Biochemist: The target is the acetolactate synthase 2 small subunit from Gammaproteobacteria: MMQHQLSIRAQSRPEMLERVLRVVRHRGFQVSSMHMVSALNTDNITIELTVTSQRPVSLLSSQLSKLMGVSCVEIQQ

The starting nanobody, numbered sequentially like the target, is: QVQLVESGGGLVQAGDSLRLSCAASGLTSSIKNMGWFRQAPGREREFVASIYLSDGETYGTDSVKGRFAISRDNAKNTMYLQMNSLKPEDTAVYYCAASERRFTALKYDYWGQGTQVTVSS

Predicted starting complex, target first:
């Protein structure tokens, strides 16, 4: 099991966190921690995830980047 | 080397405003994010607000939303925290911090020594 940290910038929509977590689950990743913070001057949020899987995290970041309303996905080393 | 020095703390009454400053020197291009944390006695240090250096977008916790604003003067390498409508629960040592990570409220690499803010009722 490899542990990875991702940071996601996305639009603040009611379903955004649900959609992100659904992708994480469907791609075979487990979430070990999550932190979400709202932008003060825009309608954006950040979601910081720690995930575990035997699969390459690049598969997850690629799929998250395709979600409508997601503007940036960064894999933390 | 990155150095961060906070100033502007003090003793004020509930409802008052304060503006904190963080003077930064030695910032490298690897620094992506700056922020403010606070620590009250007997509590863990907690995230307050941050500003992303590339686009100036700001983030903050729910407890300060609408009351605090973070900004930066790039010419002076100074970050500010404008604190309005202060409450006794805002009493803490406030720390300036910098991170090589974008979009983080969790992991900061460089820290100042802190400035005390005390809000009396």
């Amino acid at each position: 099991m490899m542990q990875h940290q991702l940071s996601i910038r996305a639009q603040s929509r009611p379903e955004m966190l649900e959609r992100v977590l659904r992708v994480v689950r469907h791609r075979g990743f487990q979430v070990s921690s999550m932190h979400m913070v709202s932008a003060l001057n825009t309608d954006n949020i950040t979601i910081e995830l720690t995930v575990t899987s035997q699969r390459p995290v690049s598969l997850l970041s690629s799929q998250l980047s395709k979600l409508m309303g997601v503007s940036c996905v960064e894999i933390q080393q | 080397q990155v150095q961060l020095v906070e100033s502007g703390g003090g003793l004020v009454q509930a409802g008052d405003s304060l503006r904190l400053s963080c003077a930064a020197s030695g910032l490298t291009s690897s620094i992506k994010n700056m922020g403010w944390f606070r620590q009250a006695p007997g509590r863990e240090r907690e995230f307050v607000a941050s500003i992303y250096l590339s686009d100036g977008e700001t983030y903050g916790t729910d407890s300060v939303k609408g009351r605090f604003a973070i900004s930066r003067d790039n010419a002076k390498n100074t970050m500010y925290l404008q604190m309005n409508s202060l409450k006794p629960e805002d009493t803490a040592v406030y720390y300036c911090a910098a991170s090589e990570r974008r979009f983080t409220a969790l992991k900061y690499d460089y820290w100042g020594q802190g400035t005390q803010v005390t809000v009396s009722s």

Structural biologist: All structures and binding effects here are computed estimates, untested by experiment.

Biochemist: Are Phe103Ile and Ala105Leu, in the binder's CDR3, bad news for predicted binding?

Structural biologist: No, it rises sharply, making this the incumbent. Ile103 keeps phenylalanine's packing against target Ser7, Arg9 and Cys72 and adds Ile8 and Glu74. Ala105 offers only a backbone hydrogen bond to target Glu48; leucine also covers His35, Val37 and Thr46. Branched aliphatic side chains seem to suit these strands, though the edits share the credit.

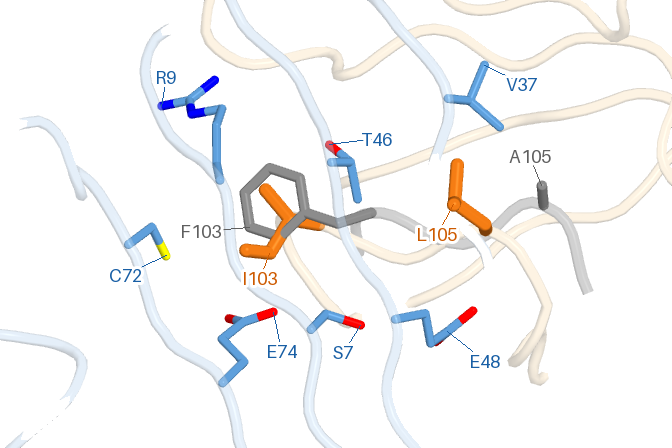
Phe103Ile and Ala105Leu, old side chains gray and new orange, with target residues including Ser7, Val37 and Cys72 in blue. Dashes in these pictures mark polar contacts in a single prediction; the text follows the consensus of the predictions, so the two can differ.

Biochemist: In the model, do Asp55Ser and Leu105Met tighten or loosen the complex?

Structural biologist: Neither, so the incumbent stays. Ser55 in CDR2 gives up a salt bridge to target Arg9, which appears dispensable. Methionine, still hydrophobic, retains target His35 and Val37 but not Thr46.

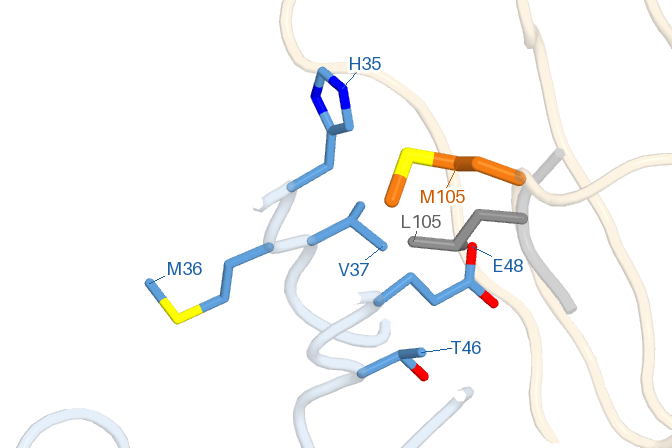
Leu105Met beside target His35, Val37 and Thr46.

Biochemist: With Thr58Ile and Arg102Lys, is predicted binding stronger or weaker?

Structural biologist: Stronger, and both carry forward. Ile58 preserves the backbone hydrogen bonds to target loop residues Leu40 and Asn41 and adds packing against both. Lys102 packs against target Cys72 and Glu74 without arginine's close approach to the like-charged Arg9. Either change could help.

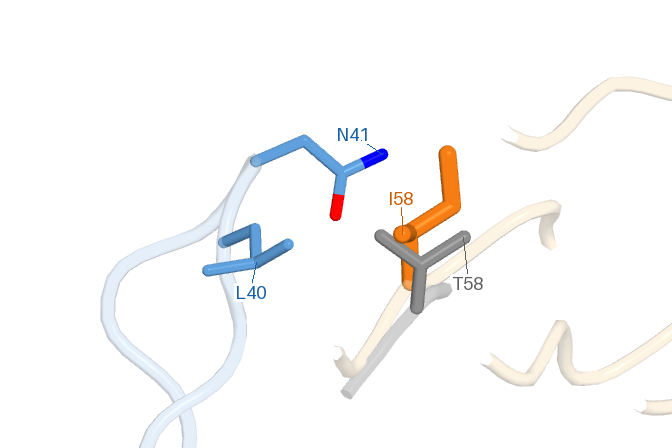
Thr58Ile beside target Leu40 and Asn41.

Biochemist: Would Ile58Thr, Lys102Ile, Ile103Phe and Leu105Ala be a predicted gain or loss?

Structural biologist: A large loss, and the binder shifts position. Phe103 leaves the target's Ser7, Arg9 and Cys72 patch for Gln5, Glu48 and Leu49. Ile102 loses target Cys72, Thr58 loses Asn41, and Ala105 keeps only its backbone bond. The lost packing probably matters.

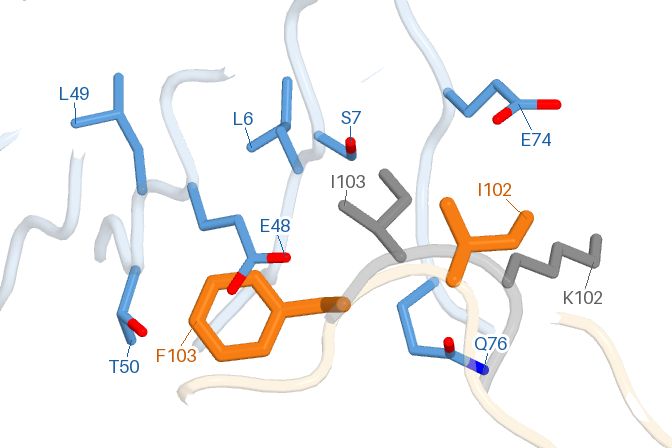
Ile103Phe and Lys102Ile near target Glu48, Glu74 and Gln76, with the old binder laid onto the new pose.

Biochemist: What is the model's verdict on Ile58Arg and Leu105Tyr?

Structural biologist: Strongly detrimental. Arg58 keeps isoleucine's partners, so its contacts explain little. Tyr105 touches target His35 and Val37 but stops packing against Thr46 and Glu48, and binder Tyr52 loses its hydrogen bond to target Thr46. The ring may fit poorly.

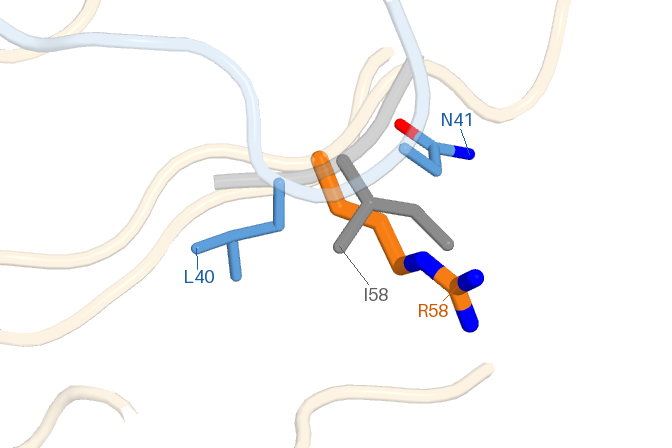
Ile58Arg beside target Leu40 and Asn41.

Biochemist: How do Tyr52Glu and Glu57Gln affect predicted binding strength?

Structural biologist: It falls steeply, with no reliable placement of the binder. In the incumbent, Tyr52 rests against target Arg9 and hydrogen-bonds to Thr46, while Glu57 pairs with Arg9 and hydrogen-bonds to Thr42 and Asn44. Glutamine cannot form that salt bridge, and an acid at 52 evidently fails to compensate.

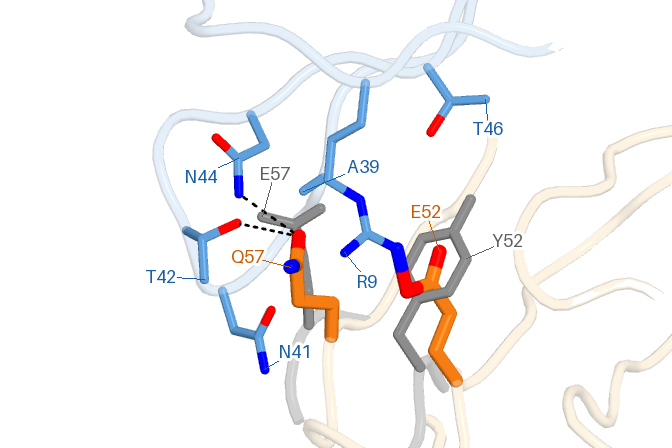
Glu57Gln and Tyr52Glu with target Arg9, Thr42, Asn44 and Thr46.

Biochemist: Do Glu57Asp, Lys102Arg, Ile103His and Leu105Tyr spell trouble for modelled binding?

Structural biologist: Yes, it suffers badly, and no convincing complex emerges. Aspartate keeps the charge but may be too short for Glu57's partners. Polar rings replace the aliphatic side chains covering target Cys72 and Val37. No single culprit can be named.

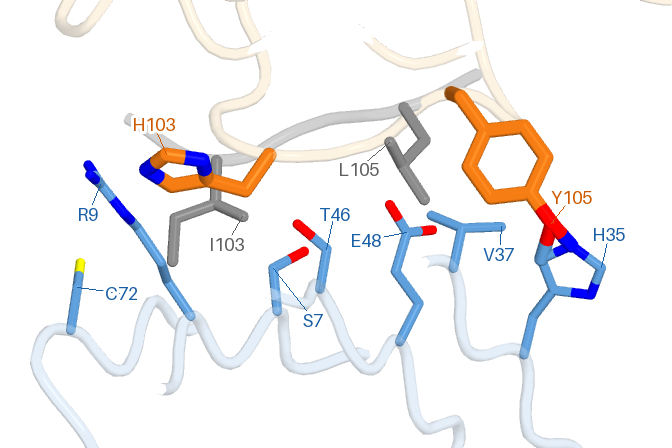
Ile103His and Leu105Tyr with target Ser7, Val37 and Cys72.

Biochemist: Do Asp55Ser, Arg101Pro, Leu105Lys and Leu106Asp tighten or loosen the modelled complex?

Structural biologist: They loosen it greatly, leaving the binding mode uncertain. Proline cannot reproduce Arg101's hydrogen bond to target Gln76. Lys105 would bring charge to target Val37, and Asp106 would put an acid where leucine grazes target Glu48. Each could plausibly hurt.

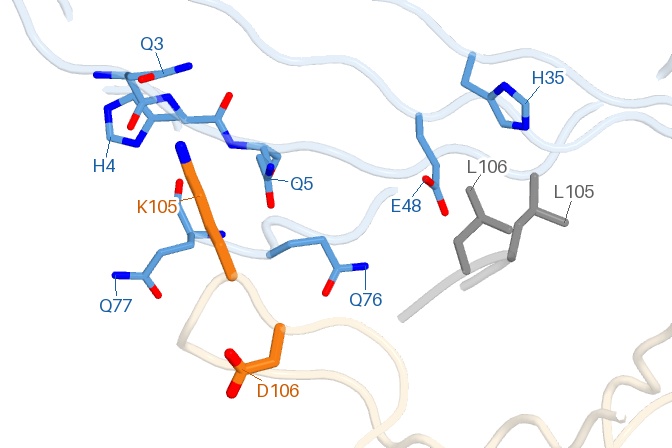
Leu105Lys and Leu106Asp near target His35 and Glu48, with the variant laid onto the earlier design's pose.

Biochemist: Stronger or weaker in the prediction: Lys102Met, Ile103Phe, Leu105Gly and Lys107Asn?

Structural biologist: Much weaker, without a trustworthy pose. Glycine has no side chain to cover target Val37 and Thr46, and phenylalanine again displaces Ile103. The replaced lysines also have roles: Lys102 contacts target Cys72 and Glu74, and Lys107 hydrogen-bonds to target Gln5.

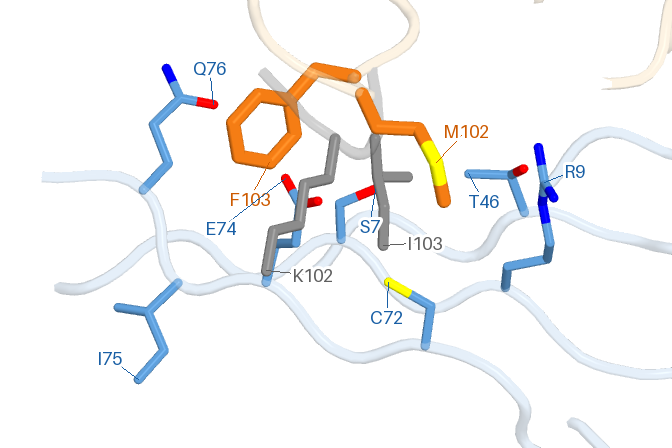
Ile103Phe and Lys102Met with target Arg9, Cys72 and Glu74.

Biochemist: Are Tyr52Phe, Gly56Arg, Arg101Ile and Leu105Gln an expected gain or loss?

Structural biologist: A loss. Phe52 and Ile101 trade hydrogen bonds for packing, at target Thr46 and Gln76 respectively, while Arg56 keeps the backbone bond to target Asn41. Polar Gln105 hydrogen-bonds to target Thr46, but binder Tyr59 stops doing so. That exchange may be unfavorable.

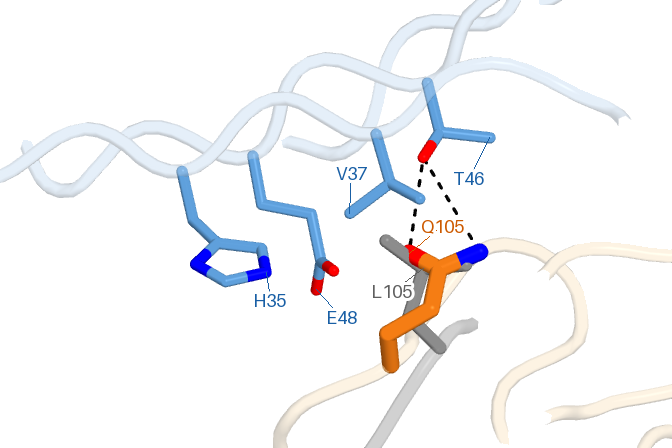
Leu105Gln beside target Val37, Thr46 and Glu48.

Biochemist: And the computed verdict on Met34Leu, Tyr52Phe, Thr104Ser and Tyr108Met?

Structural biologist: Beneficial, giving a new incumbent. Thr104 only brushes target Glu48, whereas the smaller serine hydrogen-bonds to Ser7 and packs against Gln76. Phe52 loses its bond to target Thr46, while binder Tyr59 gains one to target Arg9. Positions 34 and 108 make no lasting target contact before or after. Serine is a plausible contributor, but is not isolated.

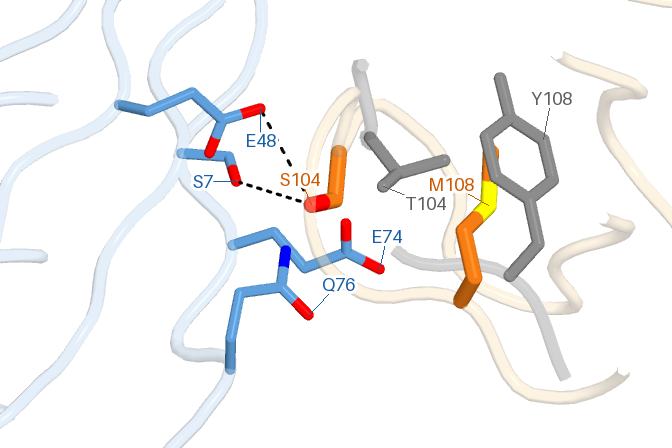
Thr104Ser and Tyr108Met with target Ser7, Glu48 and Gln76.

Biochemist: What is the predicted impact of Gly56Leu, Ile58Arg, Tyr59Phe and Ser104His?

Structural biologist: Binding strength drops sharply, and the binder finds no dependable position. Phe59 lacks the hydroxyl that bonds to target Arg9 and Thr46. Larger side chains might also crowd Gly56's place by target Asn41, Ile58's by Leu40 and Ser104's by Ser7.

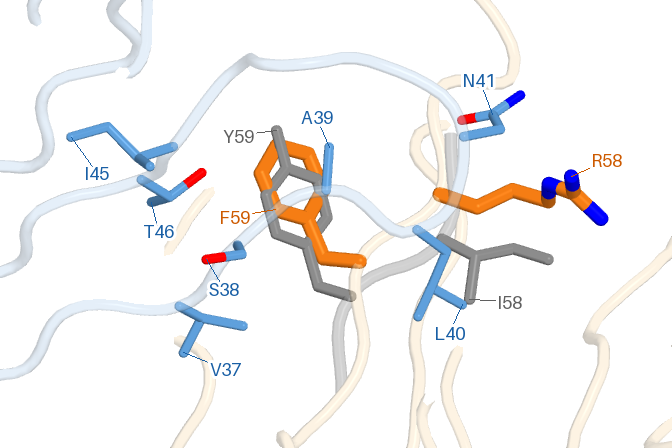
Tyr59Phe and Ile58Arg with target Val37, Leu40, Asn41 and Thr46.

Biochemist: Are Ile58Thr and Ile103Phe bad news in the model?

Structural biologist: Yes, predicted binding suffers heavily. Thr58 keeps target Leu40 but no longer packs against Asn41. Phe103 loses target Ser7, Ile8 and the backbone bond to Arg9. At least one of these isoleucines evidently matters, probably for its shape.

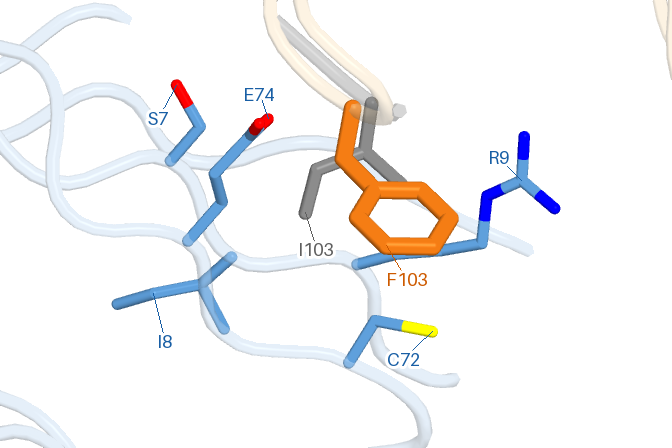
Ile103Phe beside target Ser7, Ile8, Arg9 and Cys72.

Biochemist: Is the modelled complex tighter or looser with Ile58Thr, Lys102Tyr, Ile103Trp and Leu106Ile?

Structural biologist: Far looser, with no credible arrangement. Adjacent bulky rings may disturb the backbone bonds that binder positions 102 and 103 make to target Glu74. The edits also replace Ile58 on target Leu40 and Leu106 on Glu48, so blame is uncertain.

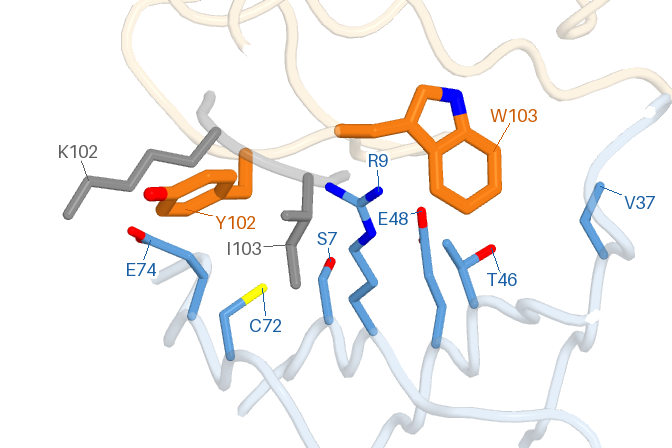
Ile103Trp and Lys102Tyr with target Ser7, Arg9, Cys72 and Glu74.

Biochemist: Pick the word for predicted binding with Tyr59Phe, Arg101Tyr, Ile103Met and Leu105Ala: stronger or weaker?

Structural biologist: Weaker, by a lot. Phe59 retains its packing but loses the hydrogen bonds to target Arg9 and Thr46, and Tyr101 loses those to Gln76. Met103 gives up target Ser7 and Ile8, while Ala105 uncovers Val37 and Thr46. These losses probably add up.

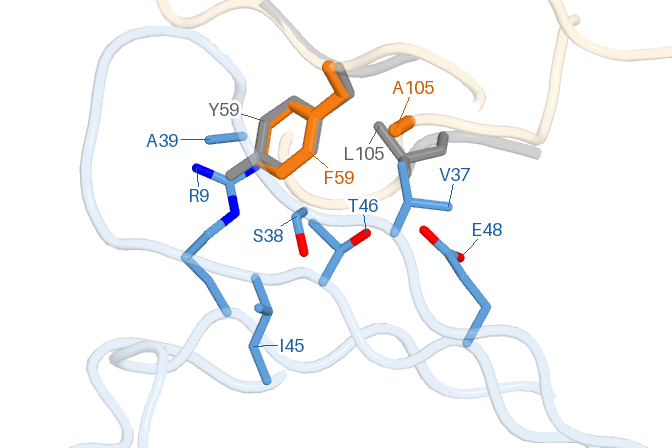
Tyr59Phe and Leu105Ala with target Arg9, Val37 and Thr46.

Biochemist: Would Lys32Tyr and Ser54Lys be a computed gain or loss?

Structural biologist: Neither, and the incumbent stays. Neither position contacts the target steadily before or after, which likely explains the tolerance.

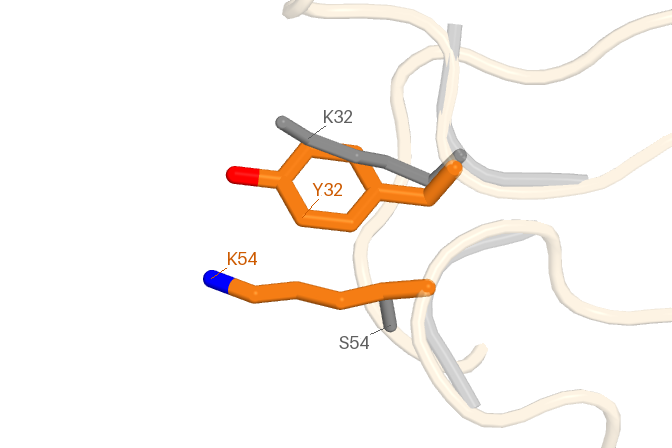
Lys32Tyr and Ser54Lys, with no target residue close enough to draw.

Biochemist: Which design is best overall?

Structural biologist: The one carrying Met34Leu, Tyr52Phe, Thr58Ile, Arg102Lys, Phe103Ile, Thr104Ser, Ala105Leu and Tyr108Met, predicted to bind far better than the start: QVQLVESGGGLVQAGDSLRLSCAASGLTSSIKNLGWFRQAPGREREFVASIFLSDGEIYGTDSVKGRFAISRDNAKNTMYLQMNSLKPEDTAVYYCAASERKISLLKMDYWGQGTQVTVSS

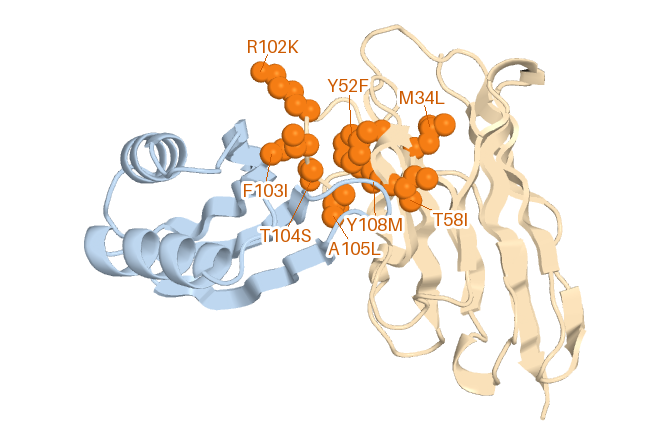
The final complex, target pale blue and binder pale orange, with changed side chains as orange spheres.

Biochemist: What does this target want from a binder?

Structural biologist: The predictions favor aliphatic packing flanked by polar anchors, though grouped edits leave individual contributions uncertain. In CDR3, they favor Ile103 against target Ser7, Arg9 and Cys72, and Leu105 over target Val37 and Thr46, with methionine apparently tolerated at 105. Nearby, Arg101 hydrogen-bonds to target Gln76, Lys102's backbone to Glu74, and small Ser104 to Ser7.

In CDR2, they favor acidic Glu57 pairing with target Arg9, hydrophobic Ile58 on Leu40 and Asn41, and Tyr59 with its hydroxyl available to Arg9 and Thr46. They disfavor designs with rings at 103, tiny, polar or aromatic residues at 105, threonine or arginine at 58, or a shortened or neutralized Glu57.